Researcher: The target is a thioredoxin-like fold domain-containing protein from Gammaproteobacteria, possibly just one domain of it: MAFITMVKKLGRDGQPCAKCRDVEARMRREGLFEQIDRVVVAQEGDLDSEGMRLAQIYQVERAPFFLVADSNGDVQIYTVYFKLLREVLRPAETKRSIPPGPLFNPSLVN

The starting binder is an antibody Fv, numbered sequentially along each chain: VH: EVQLVESGAEVKKPGSSVKVSCMASGGTFSSSAFSWVRQAPGQGLEWMGGISLLYGRKNYAQKFQGRVTITADASTSTVYMELSSLRSEDTAVYYCARGRPDTQFVNGSNEMDVWGQGTTVTVSS VL: QSALTQPASLSGSPGQSITISCSGSSSNIGAYPFVSWYQQHPGKAPKLIIYDVSKRPSGVSDRLSGSKSGTTASLTISGLQAEDEADYYCSSYAIKKGRVFGGGTKLTVL

Computed backbone of the complex, before any changes:
């Protein structure tokens, strides 16, 4: 349900920054890049590029960074890939502890 | 700057197929996204599908799923749209469009920044 | 039958402001900030005039502005001029459907 935008920086030579390349390569190797919906470019030397505008709005100084929008339009910013990974791409599977209802008879438990 | 030049008008019989080409000049072809939009006479715009060349993904509107194929040839900087099993209601102007260079939807569903002039396809018996 | 609903026609006098509405749903305009507007003069290809709800491409007059509230987007044209006489289409990213268009609004400047 989340909508995930990756913002990556391109240098004046048109190449993605080293961190951007590294993070994208990791996502591709692990089959996670297909969870990214939109990629936006912060073009070095062009403050009007959409990625530079987003970096300014959210006061982000690093690339890549991620905007994660829920269905209500609330946006969470991720500037650290491992946090995006844990909270969004591969959230720890949280099983709600189901009390053993039928097997936990109060007369059997002190 | 960026220009999109589409192939010439076509007259087709029902049941046949048409393949429209869209040659891009300027900009970087292999990192772009393209869309196809059609407009029947006197009618509105209708999104047919799109392709992200950078991410190798396509998306087709459900109405055209199974009849439309979008392809690209990087060596000629050309995007194609093929529509099969043509009917008279497929008579329309077919536009190609390129997405904005600083943003790309990975599934190819970009907004349409630069447009070709359109290709008229007439389907009649 | 368009996924987005626009008035079929509107008119205004030179110098006035007009607003074109574009009604969608929670699966398109309500869920995503990816509304665009296109202007089409007779016999011409459409032209992108607004993207991402309210942003203008380079070269588009600041008399044109966009907004959204809930599931409805709006295009406002201030200081109407004869050149604004055209057809106007809204478009939105839609979950699982790619993009959708409104039916178009014919704007007449009297």
């Amino acid at each position: 349900m989340a909508f995930i935008t990756m913002v990556k920086k391109l240098g004046r030579d048109g190449q993605p920054c080293a961190k951007c390349r590294d993070v994208e390569a990791r996502m591709r190797r692990e089959g996670l890049f297909e969870q990214i919906d939109r990629v936006v470019v912060a073009q070095e030397g062009d403050l009007d590029s959409e990625g530079m505008r987003l970096a300014q709005i959210y006061q982000v100084e690093r690339a890549p960074f991620f905007l994660v929008a829920d269905s209500n339009g609330d946006v969470q910013i991720y500037t650290v890939y491992f946090k995006l990974l844990r909270e969004v791409l591969r959230p720890a599977e949280t099983k709600r502890s189901i009390p053993p209802g039928p097997l936990f008879n109060p007369s059997l438990v002190n | 700057e960026v220009q999109l030049v589409e192939s010439g008008a076509e007259v087709k019989k029902p049941g046949s197929s048409v393949k429209v080409s869209c040659m891009a000049s300027g900009g970087t072809f292999s990192s772009s996204a393209f869309s196809w939009v059609r407009q029947a006479p006197g009618q509105g715009l209708e999104w047919m599908g799109g392709i992200s060349l950078l991410y190798g993904r396509k998306n087709y509107a459900q109405k055209f799923q199974g009849r439309v194929t979008i392809t690209a040839d990087a060596s000629t900087s050309t995007v194609y749209m093929e529509l099969s099993s043509l009917r008279s209601e497929d008579t329309a102007v077919y536009y190609c469009a390129r997405g904005r260079p600083d943003t790309q939807f990975v599934n190819g569903s970009n907004e349409m920044d630069v447009w070709g002039q359109g290709t008229t396809v007439t389907v009649s018996s | 039958q368009s996924a987005l609903t626009q008035p079929a026609s509107l008119s205004g006098s030179p110098g006035q402001s007009i607003t074109i509405s574009c009604s969608g749903s929670s699966s398109n305009i309500g869920a995503y900030p990816f509304v665009s507007w296109y202007q089409q003069h007779p016999g011409k290809a459409p032209k992108l005039i607004i993207y991402d709800v309210s942003k203008r491409p380079s070269g588009v007059s600041d008399r044109l502005s966009g907004s959204k509230s809930g599931t409805t987007a709006s295009l406002t044209i201030s200081g109407l001029q004869a050149e604004d006489e055209a057809d106007y289409y809204c478009s939105s990213y839609a979950i699982k459907k790619g993009r959708v268009f409104g039916g178009g609004t014919k704007l007449t400047v009297l």

Where does it sit?

Modeller: Heavy CDR-H3 pairs backbone to backbone with the target's strand from Asp37 to Val41. Nearby target side chains include the nonpolar Phe3 and Phe33 and the charged Arg38 and Glu50. All structures here, and all verdicts on whether binding rises, falls or holds, are computed rather than measured.

Researcher: Light Tyr93, in CDR-L3, rests against target Phe3. Is complex formation favoured or disfavoured by Tyr93Trp?

Modeller: Strongly disfavoured, in the prediction. Tryptophan still touches Phe3, so the contacts don't explain the drop. Its larger ring may fit poorly among the other aromatics there.

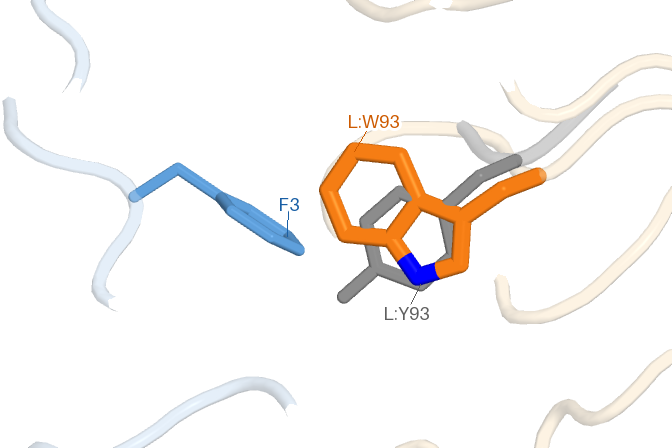
Light Tyr93Trp beside target Phe3, with the old side chain gray, the new one orange and target residues blue. In every panel, a dashed line is a polar contact in that particular model; the text counts only contacts that most of the models share.

Researcher: Heavy Phe105, in CDR-H3, lies against target Phe3 and Arg38. Does binding survive Phe105Trp intact?

Modeller: No, it is predicted to weaken. Tryptophan keeps both partners and adds none, so perhaps the space suits a single ring better.

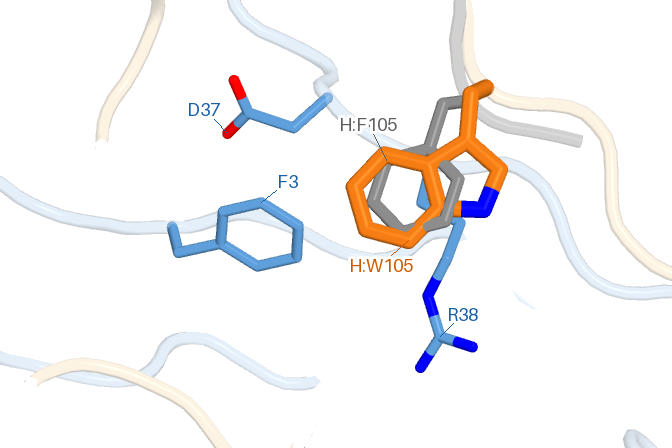
Heavy Phe105Trp with target Phe3, Asp37 and Arg38.

Researcher: Heavy Tyr55, in CDR-H2, covers target Phe33 and Val39. Does Tyr55Asn strengthen binding?

Modeller: No, modelled binding gets weaker. Asparagine leaves both and only grazes target Arg28. Heavy Asp102 picks up target Ser49, but that apparently cannot make up for the lost hydrophobic contact.

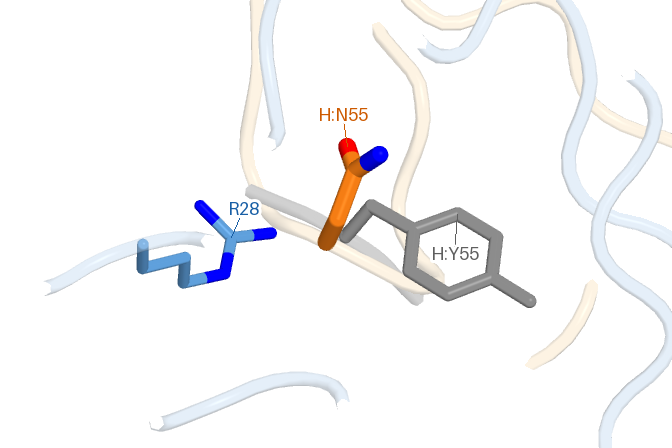
Heavy Tyr55Asn near target Arg28, with the old binder laid onto the new pose.

Researcher: Light Asp52, in CDR-L2, forms a salt bridge with target Arg38 and lies near the like-charged target Glu50. What happens to binding with heavy Phe105Gly + light Asp52His, which also replaces the ring on target Phe3 and Arg38?

Modeller: It likely goes far down. The variant has no reliable pose, so its contacts cannot be read. Removing two partners of Arg38 at once is a plausible cause, but their shares cannot be separated.

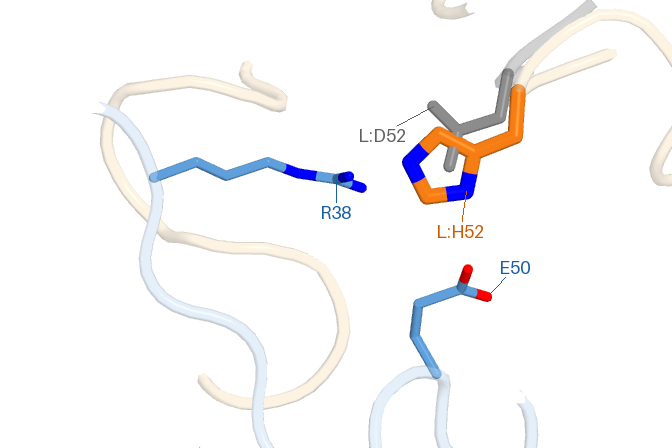
Light Asp52His with target Arg38 and Glu50, the variant laid onto the earlier design's pose.

Researcher: Neither heavy Ser31, in CDR-H1, nor light Tyr51, in the framework, touches the target consistently. Is heavy Ser31Asn + light Tyr51His an upgrade?

Modeller: Yes, a predicted upgrade, and it becomes the working design. Neither new residue makes a lasting contact either, so the gain is unexplained and cannot be assigned to one substitution.

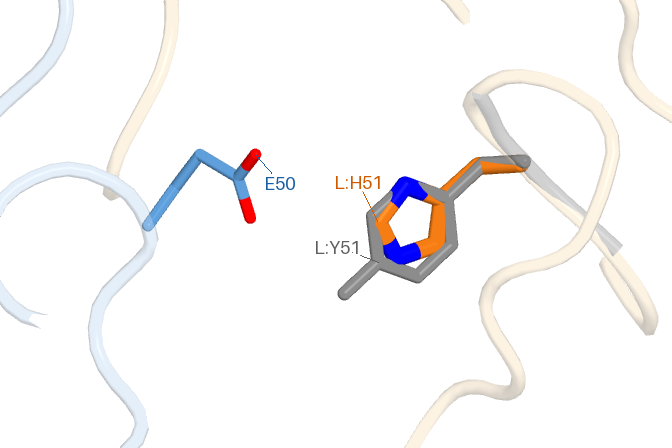
Light Tyr51His with target Glu50.

Researcher: Heavy Tyr55 still covers target Phe33 and Val39, and heavy Phe105 target Phe3 and Arg38. True or false: Tyr55Glu + Phe105Ser would boost affinity.

Modeller: False; computed affinity falls sharply, and the pose shifts. Glutamate keeps tyrosine's partners, forms a salt bridge with target Lys8 and a backbone hydrogen bond with target Arg28, but nears the like-charged target Glu24. Serine only brushes Arg38.

Heavy Arg57 trades a salt bridge with target Glu34 for contacts with target Phe33 and Ile36, both of which heavy Val106 loses. The missing ring at 105 may matter, though either substitution could contribute.

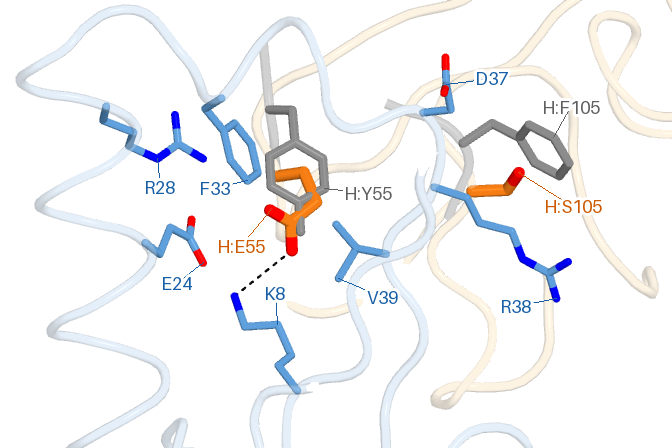
Heavy Tyr55Glu + Phe105Ser with target Lys8, Glu24, Arg28, Phe33, Asp37, Arg38 and Val39.

Researcher: Is complex formation favoured or disfavoured by heavy Tyr55Leu, at that same spot over target Phe33 and Val39?

Modeller: Favoured, by the prediction, and leucine joins the working design. It gives up Phe33 but holds Val39 and makes a backbone hydrogen bond with target Arg28. Heavy Asn31 now hydrogen-bonds to the backbone of target Gly14. Heavy Thr103 swaps its hydrogen bond to target Arg38 for packing, and heavy Val106 loses Phe33.

Given the asparagine result, I infer that a compact hydrophobic side chain reaching Val39 suits this position, and that a ring is unnecessary.

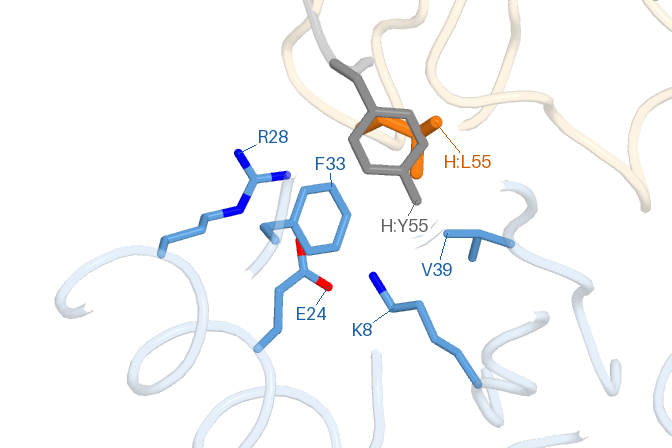
Heavy Tyr55Leu with target Lys8, Glu24, Arg28, Phe33 and Val39.

Researcher: Heavy Asp102, in CDR-H3, pairs its backbone with target Val41. It also touches target Ser49 and Glu50, hydrogen-bonding to the latter's backbone despite their like charges. Does binding survive Asp102Pro intact?

Modeller: No, it is expected to weaken greatly, and no dependable pose emerges. Proline has no backbone NH and restricts the loop's shape, which could disrupt the strand pairing. It also lacks aspartate's hydrogen-bonding side chain.

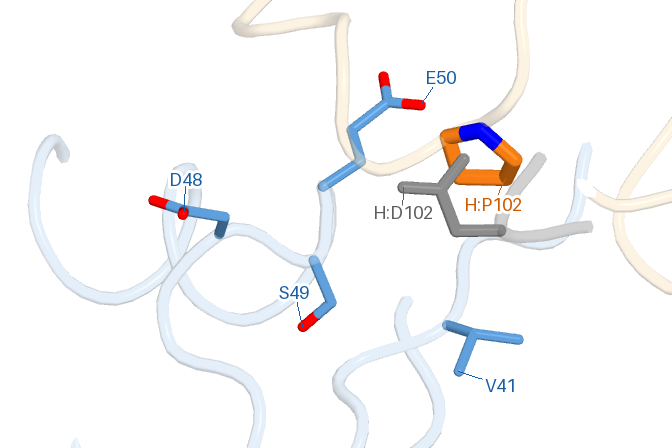
Heavy Asp102Pro with target Val41, Asp48, Ser49 and Glu50.

Researcher: Does heavy Phe105Asp strengthen binding, putting an acid where the ring meets target Phe3 and Arg38?

Modeller: No, predicted binding gets much weaker. Aspartate forms a salt bridge with Arg38, and light Asp52 regains its own, but position 105 loses Phe3. Among other shifts, heavy Arg57 loses its bridge to target Glu34 and heavy Asp102 stops packing against target Glu50. Complementary charge seems a poor replacement for the ring's broad surface.

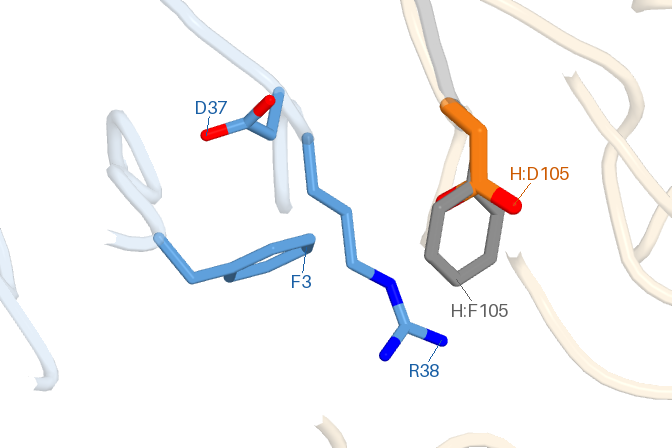
Heavy Phe105Asp with target Phe3, Asp37 and Arg38.

Researcher: Heavy Leu55 contacts target Arg28 and Val39, while heavy Pro101, in CDR-H3, only skims target Val41. What happens to binding with Leu55His + Pro101Phe?

Modeller: It likely drops a long way, and the pose moves. Histidine hydrogen-bonds to Arg28 and meets target Phe33 but leaves Val39. Phenylalanine makes only glancing contact with Val41 and target Asp46, and heavy Asn31 loses target Gly14. The cause could be the lost Val39 contact, a loop no longer braced by proline, or both.

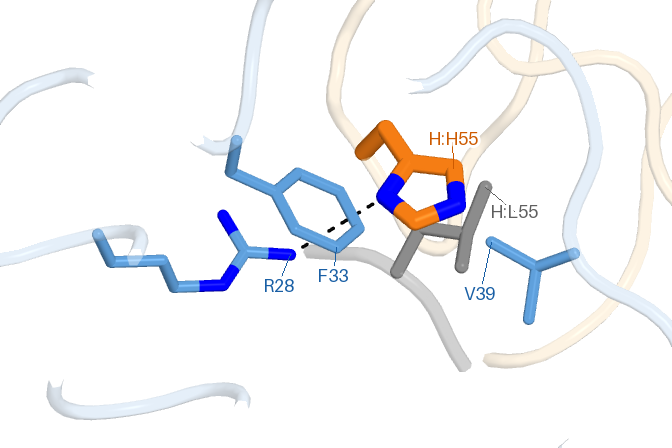
Heavy Leu55His with target Arg28, Phe33 and Val39.

Researcher: Is heavy Phe105Pro an upgrade on the phenylalanine lying against target Phe3 and Arg38?

Modeller: No, a large predicted downgrade. Proline misses Phe3 and hardly reaches target Asp37 and Arg38. Heavy Val106 gains target Phe33 and Arg38, while heavy Arg57 nears the like-charged target Arg28. Proline is probably too short to fill the space, and it may also strain the loop.

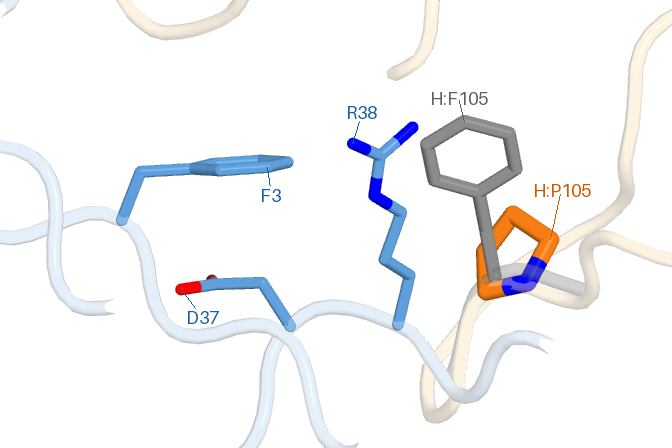
Heavy Phe105Pro with target Phe3, Asp37 and Arg38.

Researcher: True or false: heavy Phe105Arg, replacing that same ring on target Phe3 and Arg38, would boost affinity.

Modeller: False; modelled affinity goes down steeply. Arginine puts a positive charge beside Arg38, and both it and light Tyr93 lack contact with Phe3. Heavy Arg57 again nears target Arg28. Repulsion may contribute, but since aspartate also fares badly, lost aromatic packing is the likelier common cause.

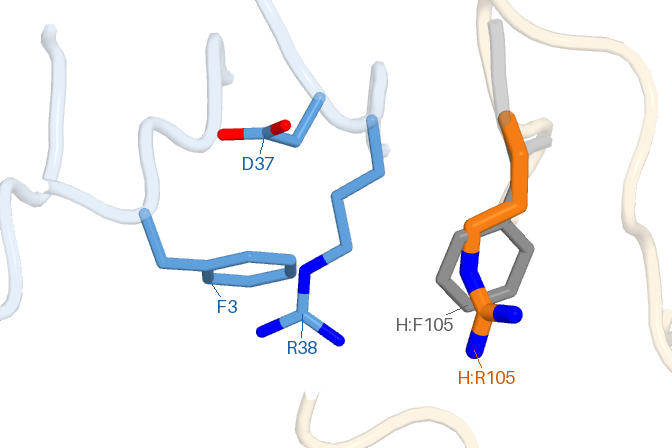
Heavy Phe105Arg with target Phe3, Asp37 and Arg38.

Researcher: Heavy Val106, in CDR-H3, sits against target Ile36 and Asp37 and pairs its backbone with Asp37. Is complex formation favoured or disfavoured by Val106Leu?

Modeller: The prediction favours it, and it enters the working design. Leucine keeps all those contacts and adds target Phe33 and Arg38. Its extra reach probably covers more of the hydrophobic patch while leaving the strand pairing undisturbed.

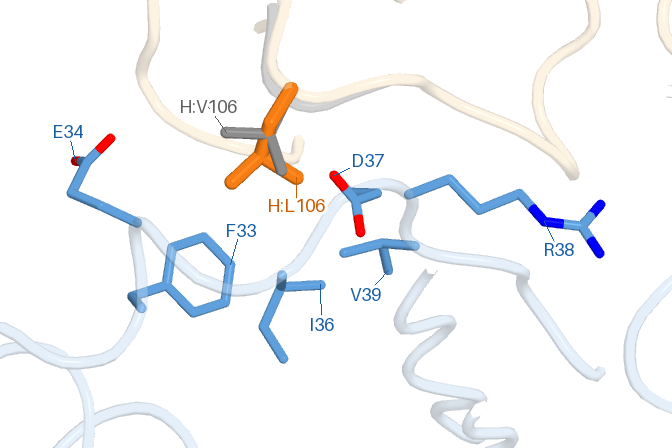
Heavy Val106Leu with target Phe33, Glu34, Ile36, Asp37, Arg38 and Val39.

Researcher: Heavy Asp102 still pairs with target Val41 and nestles against target Ser49 and Glu50. Does binding survive Asp102Arg intact?

Modeller: No, it is predicted to weaken severely. Arginine keeps the backbone pairing, lies along Val41 and target Gln43, and forms a salt bridge with target Asp46. Light Tyr93 also gains a hydrogen bond to target Asp37. But position 102 loses Ser49 and Glu50, including the hydrogen bond to Glu50's backbone. That short-range fit appears to count for more than opposing the loop's negative charge.

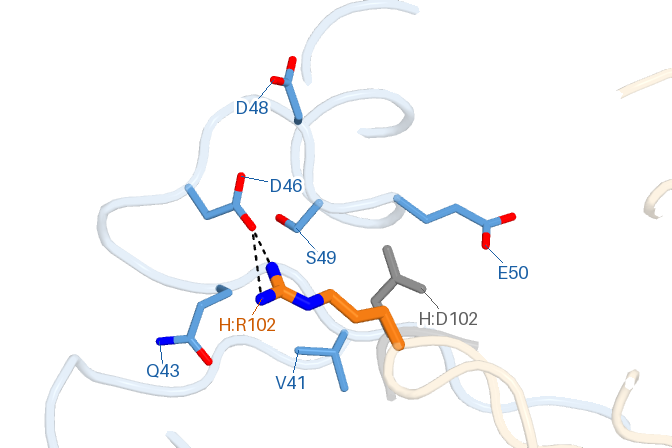
Heavy Asp102Arg with target Val41, Gln43, Asp46, Asp48, Ser49 and Glu50.

Researcher: Which design is best overall?

Modeller: The one carrying heavy Ser31Asn + Tyr55Leu + Val106Leu and light Tyr51His. It is predicted to bind far better than the start, with a confidently modelled interface.

Its sequence is: VH: EVQLVESGAEVKKPGSSVKVSCMASGGTFSNSAFSWVRQAPGQGLEWMGGISLLLGRKNYAQKFQGRVTITADASTSTVYMELSSLRSEDTAVYYCARGRPDTQFLNGSNEMDVWGQGTTVTVSS VL: QSALTQPASLSGSPGQSITISCSGSSSNIGAYPFVSWYQQHPGKAPKLIIHDVSKRPSGVSDRLSGSKSGTTASLTISGLQAEDEADYYCSSYAIKKGRVFGGGTKLTVL

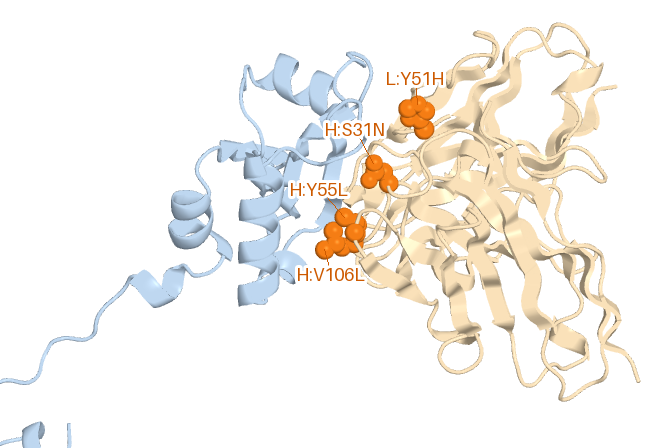
The whole final complex, target pale blue and binder pale orange, with side chains that differ from the start as orange spheres.

Researcher: So what does this target want from a binder?

Modeller: The predictions favour a CDR-H3 that pairs with the target's strand, with heavy Asp102, Gln104 and Leu106 meeting target Val41, Val39 and Asp37. Heavy 102 does best as aspartate, reaching the backbone of target Glu50. Heavy 105 does best as phenylalanine on target Phe3 and Arg38, with light Tyr32, Phe34 and Tyr93 also gathered around Phe3.

They favour leucine at heavy 55, against target Val39, and at heavy 106, reaching target Phe33 and Ile36. Heavy Asn31 at target Leu10 and Gly14 and the salt bridge from heavy Arg57 to target Glu34 add further contacts, though neither is tested alone.

They disfavour tryptophan at light 93 or heavy 105, proline at heavy 102 or 105, asparagine at heavy 55, and giving up a close fit for a new salt bridge.